The target is an exonuclease domain-containing protein from Plectus sambesii.

Target sequence: MAACVVPPVILLVYDFETTGLSTKTAEITQLTIMTVDEMNNRSYSAYFVPEAEISYMAAQITGLAVEIDEYGQQHLTKQGMRVPAVPPAVGMLEFVLFIEKVVAAAANDAMVLLVAHNGRRFDERFLVRYMQRFNIHTHPIWTR

Starting minibinder: MKIKRKGGPYFEKDGIYIQVFKARNLNPDEEIELTEEELKVIDEILDKYLDKIIEKFEKFKKER

Folding the sequences together gives this model.
Amino acid sequence: MAACVVPPVILLVYDFETTGLSTKTAEITQLTIMTVDEMNNRSYSAYFVPEAEISYMAAQITGLAVEIDEYGQQHLTKQGMRVPAVPPAVGMLEFVLFIEKVVAAAANDAMVLLVAHNGRRFDERFLVRYMQRFNIHTHPIWTR
Amino acid sequence: MKIKRKGGPYFEKDGIYIQVFKARNLNPDEEIELTEEELKVIDEILDKYLDKIIEKFEKFKKER
């Protein structure tokens, strides 16, 4: 006989591409997050425009560069071709909103499991830094 | 296996790292408490979906 009620669990896998390997100074260039469940196939992916220039060495390895268009707006190129990219603050907000959309289809007490490869040494450190950098962890959607 | 981190427990096995949050709180600086039953359910779900999780990571590599 079951003694307690356990909230639903939502599995999300995520991955960051970055300008380098330093979790303290490198910047996120791409974020991808998706559901694991085949019956609820949702994903979000975005390129971020880094706020710092991409070093020559990082650009040679990744093919990424930050350029300024004719309107004075920064954009990201990959292999010389412009990719759709957002400011990091926008991208982190959209990341949280994606999670909220997935969670809204479940009970309010759902547990959310964010899963990454090598995440303790890499992805989590970027996640924590960016959530703090843009005050995402204090966003009203997630603190009520 | 128990998962513990600042802002909530985590699970780590074979390079797979899992951060646990409550749906209403993504604050990485807050600790959460999980009952032993919740931990058991998390372990069971992870075992069930391990191959799917690996498949998604391989998909990330192909799209680069």
């Amino acid at each position: 006989m079951a003694a307690c009620v356990v909230p639903p669990v939502i599995l999300l896998v995520y991955d960051f591409e970055t300008t380098g390997l330093s979790t303290k100074t490198a910047e996120i260039t791409q974020l991808t997050i998706m559901t694991v469940d085949e019956m609820n196939n949702r994903s979000y992916s975005a390129y971020f425009v880094p706020e710092a220039e991409i070093s020559y060495m990082a650009a040679q390895i990744t093919g990424l560069a930050v350029e300024i268009d004719e309107y004075g707006q920064q954009h990201l190129t990959k292999q010389g071709m412009r990719v759709p990219a957002v400011p990091p603050a926008v991208g982190m907000l959209e990341f949280v909103l994606f999670i909220e959309k997935v969670v809204a289809a479940a009970a309010n007490d759902a547990m959310v499991l964010l899963v990454a490869h090598n995440g303790r040494r890499f992805d989590e450190r970027f996640l924590v830094r960016y959530m703090q950098r843009f005050n995402i962890h204090t966003h009203p959607i997630w603190t009520r | 296996m128990k998962i513990k981190r600042k802002g909530g427990p985590y699970f780590e096995k074979d390079g797979i790292y899992i951060q646990v949050f409550k749906a209403r709180n993504l604050n990485p600086d807050e600790e959460i408490e999980l009952t032993e039953e919740e931990l058991k359910v998390i372990d069971e779900i992870l075992d069930k979906y391990l191959d799917k999780i690996i498949e998604k990571f391989e998909k990330f590599k192909k799209e680069r």

Every structure and binding outcome here is a computed prediction, not a measurement.

The first trial puts asparagine in place of the binder's Tyr10, valine in place of Leu34 and leucine in place of Arg64. Computed binding holds steady. Position 10 trades target Arg120 for a hydrogen bond to Glu124, and position 34 stops grazing target Met111. Arg64's salt bridges to target Asp15 and Glu17 vanish, suggesting they are dispensable.

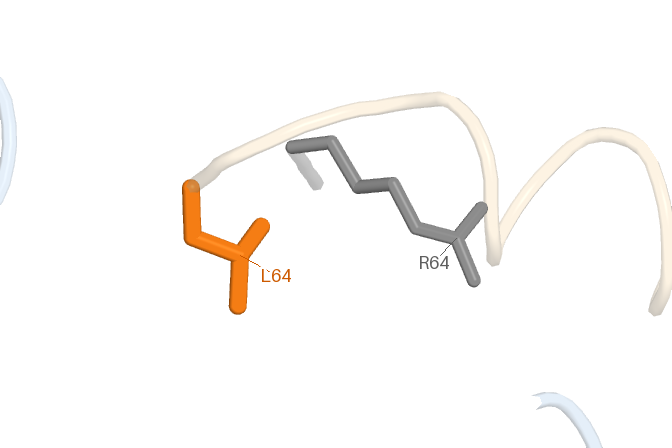
Leucine (orange) in place of Arg64 (gray), with the old binder overlaid on the new pose and no target residue (blue in close-ups) near enough to draw. Each close-up shows one of several predicted models, with close polar atoms joined by dashes; the text goes by what most predictions agree on, which may be fewer bonds.

With lysine in place of Arg5, valine in place of Ile18 and glutamine in place of Arg24, the binder matches the parent sequence in silico. The salt bridge to target Glu124 goes, and position 24 loosens its hold on target Asn108. Valine, still branched and hydrophobic, covers target Leu113 and Val115 as isoleucine does.

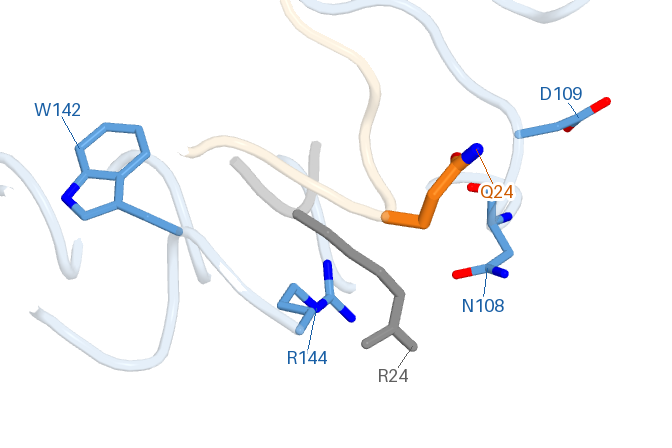
Glutamine in place of Arg24, with target Asn108, Asp109, Trp142 and Arg144.

Trial 3 combines threonine in place of Tyr10, valine in place of Ile18 and leucine in place of Asp29. Computed binding goes up, and this becomes the parent sequence. Thr10 only brushes the target, and Val18 keeps the same partners. Leu29 exchanges a hydrogen bond to target Gln132 for a nonpolar side chain lying against Gln132 and His137, a plausible but unisolated source of the gain.

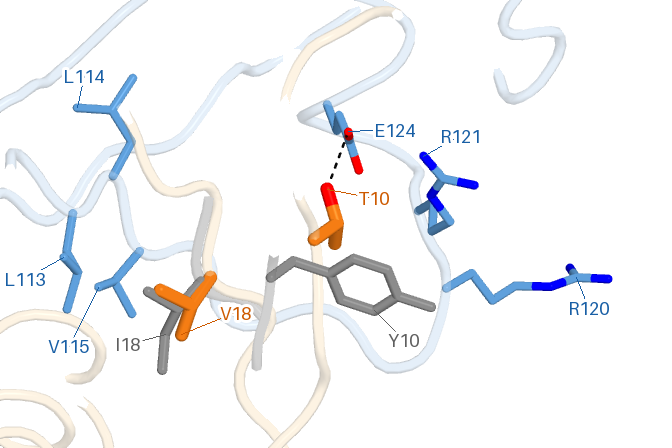
Valine in place of Ile18 and threonine in place of Tyr10, with target Leu113, Val115, Arg120 and Glu124.

Threonine in place of Tyr17, leucine in place of Phe21 and isoleucine in place of Lys56 leave computed binding level. Positions 17 and 21, on the binder's third strand, keep their backbone hydrogen bonds to target Ala116 and Val112, which may be why neither needs a ring. Ile56, on the helix, inherits lysine's contacts with target Val13 and Met34.

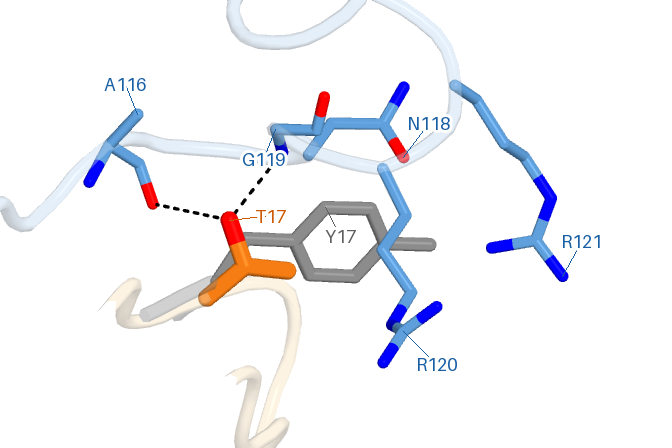
Threonine in place of Tyr17, with target Ala116, Asn118, Gly119 and Arg120.

Next come histidine in place of Lys22, leucine in place of Glu38 and tyrosine in place of Ile42. In silico, little changes. His22 settles against target Met111 as positions 38 and 42 leave it, and Tyr42 reaches target Val9 while keeping Leu113. The hydrophobic cover seems rearranged more than enlarged.

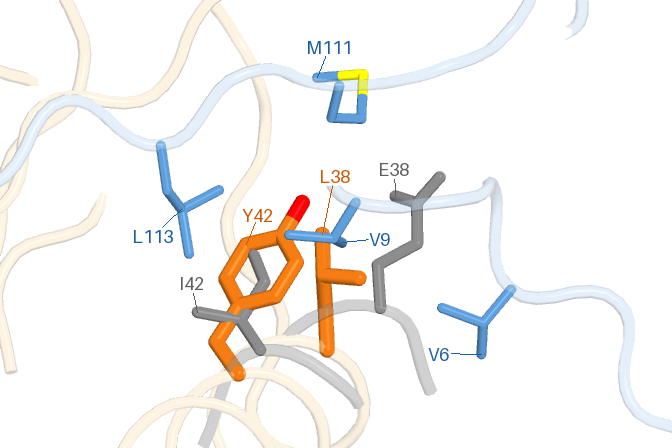
Tyrosine in place of Ile42 and leucine in place of Glu38, with target Val6, Val9, Met111 and Leu113.

Trial 6 has leucine in place of both Ile16 and Tyr17, and methionine in place of Gln19. It ties with the parent sequence in silico. Leu16 still meets target Val115, and Met19 gives up a hydrogen bond to target Tyr14 but reaches Leu127. The backbone bonds from positions 17 and 19 survive, as expected when strands pair through their main chains.

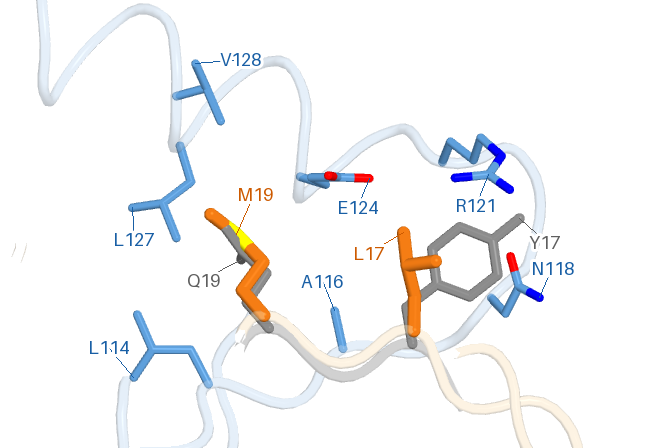
Leucine in place of Tyr17 and methionine in place of Gln19, with target Leu114, Ala116, Glu124 and Leu127.

With asparagine in place of Glu12, arginine in place of Leu34 and aspartate in place of Phe60, computed binding goes down sharply. Phe60 spreads over target Val13, Tyr14, Asp15, Thr32 and Met34, whereas aspartate retains only Met34. Losing that ring and bringing a negative charge near target Asp15 is the likeliest cause, though the other swaps may contribute. Asn12 bonds to target Gly119's backbone, and Arg34 finds no lasting partner.

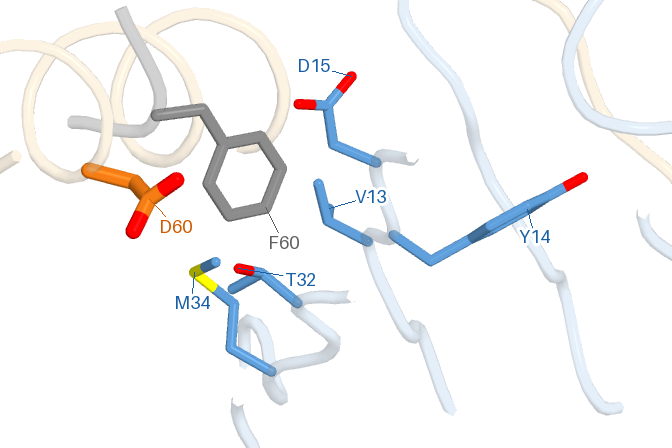
Aspartate in place of Phe60, with target Val13, Tyr14, Asp15, Thr32 and Met34.

Trial 8, with threonine in place of Ile16, glutamate in place of Leu29 and leucine in place of Glu38, underperforms in silico. Thr16 merely skims target Val115. Glu29 hydrogen bonds to target Gln132 but loses His137, while Leu38 stays against target Met111. Making positions 16 and 29 more polar probably costs useful packing.

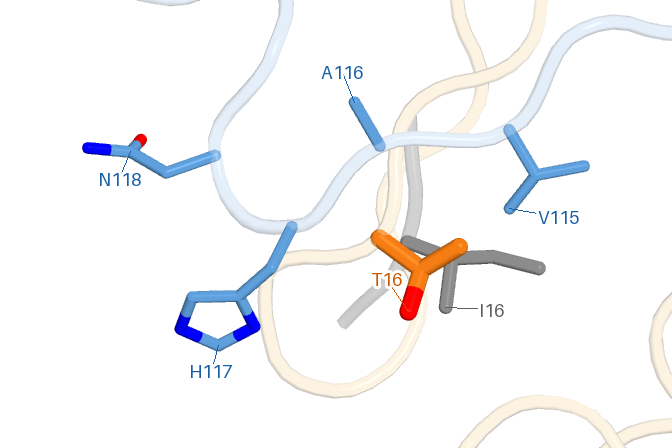
Threonine in place of Ile16, with target Val115, Ala116, His117 and Asn118.

Isoleucine in place of both Lys6 and Lys56, together with threonine in place of Ile45, outperforms in silico and gives a new parent sequence. Ile6 leans on target Arg121, where lysine has no partner and might be repelled. Thr45 keeps target Val9, and Ile56 offers target Val13 and Met34 an uncharged surface. Since Ile56 also appears in the level fourth trial, it may not be enough alone.

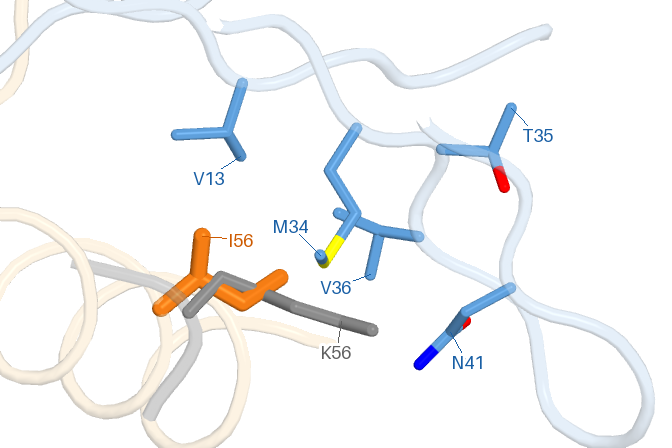
Isoleucine in place of Lys56, with target Val13, Met34 and Val36.

Computed binding goes down with isoleucine in place of Phe21 and leucine in place of both Glu38 and Phe57. The pose shifts. Ile21 keeps its backbone bond but turns from target Leu114 toward Ile141 and Trp142, and Leu38 still meets target Met111. Leu57 holds target Val13 and His117 but loses Val115 and Ala116, suggesting that the broader ring fills this spot better.

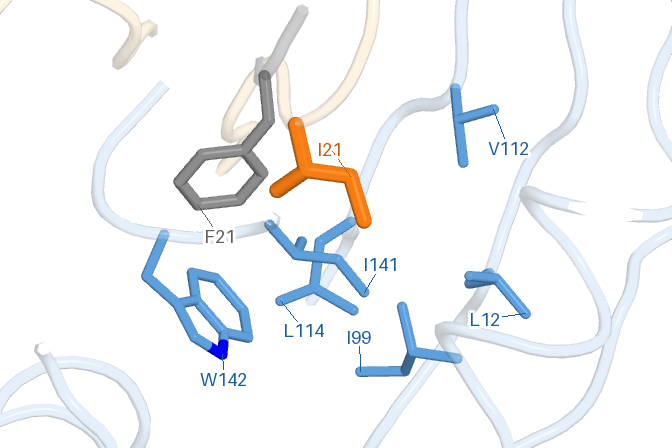
Isoleucine in place of Phe21, with target Val112, Leu114, Ile141 and Trp142.

Trial 11 puts threonine in place of Tyr17, leucine in place of Phe21 and tyrosine in place of Ile54. Computed binding goes up, and all three swaps enter the parent sequence. Thr17 and Leu21 preserve the strand pairing, Tyr54 grazes target His117, and binder Glu12 and Gly15 gain hydrogen bonds to target Asn118. Thr17 and Leu21 bring no gain in trial 4, so Tyr54 or the changed background may matter.

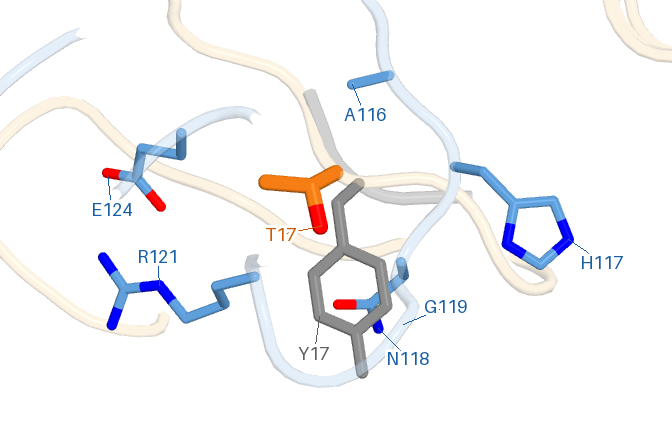
Threonine in place of Tyr17, with target Ala116, Asn118, Gly119 and Arg121.

With aspartate in place of Glu12, asparagine in place of Gln19 and isoleucine in place of Thr45, the binder underperforms in silico. The shorter Asp12 leaves target Asn118 for a salt bridge with Arg120, and Asn19 hydrogen bonds to target Glu124 instead of Tyr14. Ile45 keeps target Val9 but loses Leu11. The new polar bonds apparently do not make up for what is lost.

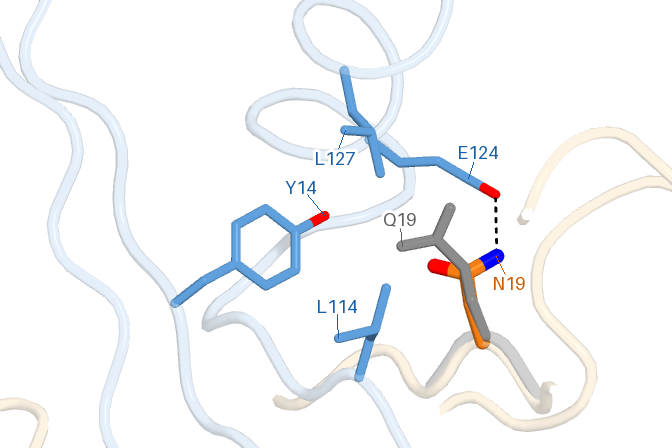
Asparagine in place of Gln19, with target Tyr14, Leu114, Glu124 and Leu127.

Trial 13 restores three starting residues: tyrosine in place of Thr17, aspartate in place of Leu29 and isoleucine in place of Tyr54. Computed binding goes down. Tyr17 moves from target Asn118 to Arg120, and Ile54 no longer reaches target His117. Asp29 loses leucine's contacts with target Val128, Gln132 and His137, which, alongside trials 3 and 8, argues for a hydrophobic residue there.

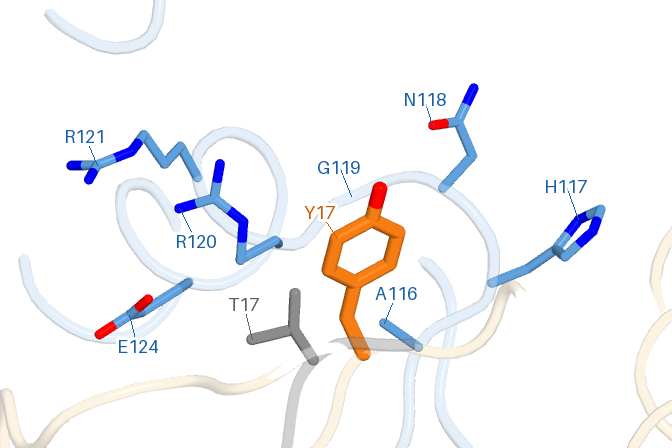
Tyrosine in place of Thr17, with target Ala116, Asn118 and Arg120.

Valine in place of Ile3, with leucine in place of both Ile16 and Gln19, makes no real difference in silico. Position 3 stays off the target, and Leu16 keeps target Val115. Leu19 trades the hydrogen bond to target Tyr14 for side-chain contact with Leu114. The bonds from binder Glu12 and Gly15 to target Asn118 also go, while Thr17 gains one, so those particular links look replaceable.

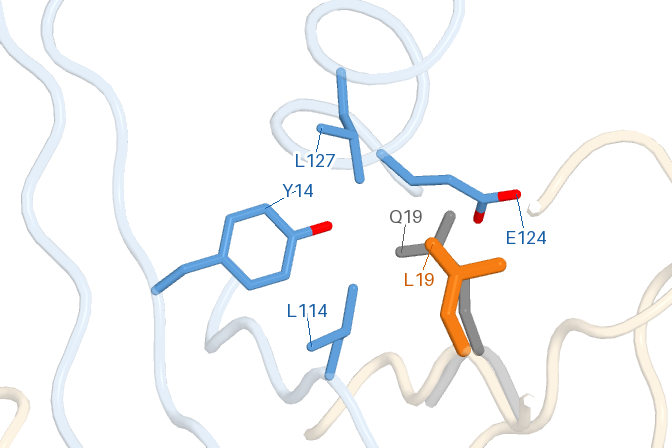
Leucine in place of Gln19, with target Tyr14, Leu114, Glu124 and Leu127.

Computed binding stays about the same with glutamate in place of Lys22, methionine in place of Glu38 and glutamine in place of Arg64. Glu22 withdraws from target Asp109 and Met111, while Met38 keeps Met111 and adds Pro7, perhaps compensating. The terminal salt bridges again disappear without evident cost.

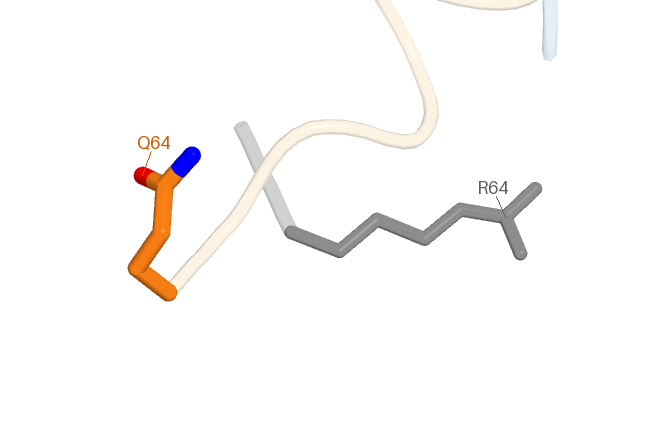
Glutamine in place of Arg64, with the old binder overlaid on the new pose and no target residue near enough to draw.

Trial 16 has isoleucine in place of Val20, tyrosine in place of Glu38 and histidine in place of Arg64. It underperforms badly in silico. Ile20 and Tyr38 still meet target Leu113 and Met111, respectively. His64 stays by target Glu17 without salt bridges, a loss tolerated earlier, and binder residues 6, 10 and 12 lose contacts. Crowding by the larger residues at 20 and 38 is possible, but the contacts do not explain so large a drop.

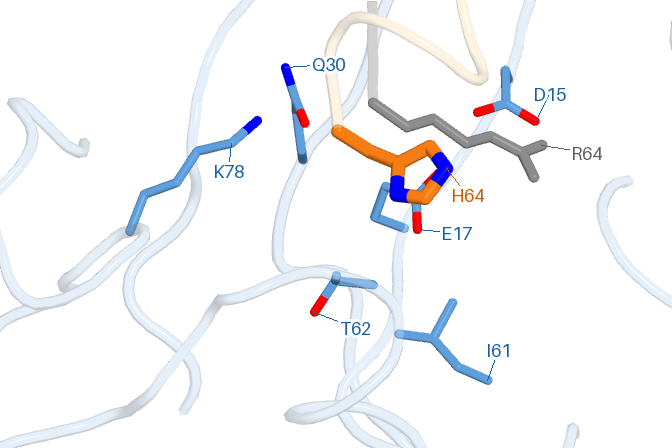
Histidine in place of Arg64, with target Asp15, Glu17 and Lys78.

The best design overall comes from trial 11 and carries the swaps of trials 3, 9 and 11. It far outperforms the start in silico, with a confidently predicted interface.

Final sequence: MKIKRIGGPTFEKDGITVQVLKARNLNPLEEIELTEEELKVIDETLDKYLDKIYEIFEKFKKER

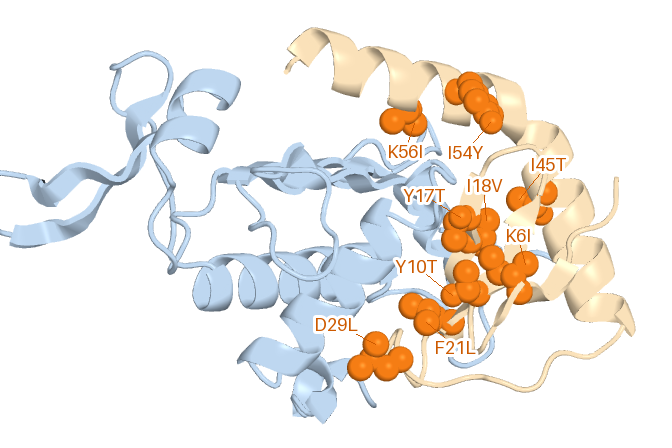
The whole final complex, with the target pale blue, the binder pale orange and side chains that differ from the start as orange spheres.

The predictions favor a binder that pairs a strand with this target and lays a helix across its hydrophobic face. Binder positions 17, 19, 21 and 23 make backbone bonds to target Ala116, Leu114, Val112 and Ala110. Threonine suits 17 and leucine 21, while 19 accepts glutamine, methionine or leucine. Positions 16, 18 and 20 should stay aliphatic over target Leu113 and Val115. In the following loop, Leu26 and Pro28 rest against target Trp142, and position 29 does best as leucine beside target Val128, Gln132 and His137.

On the helix, the models favor phenylalanines at 57 and 60, with isoleucines at 53 and 56, around target Val13. Ile6, Thr45 and Tyr54 are worth keeping, though no trial isolates them, and Arg64's salt bridges appear optional. The swaps to avoid, each seen only alongside others, are acidic residues at 29 or 60, threonine at 16, shorter side chains at 12, 19 or 57, isoleucine at 21, and added bulk at 20 and 38 together.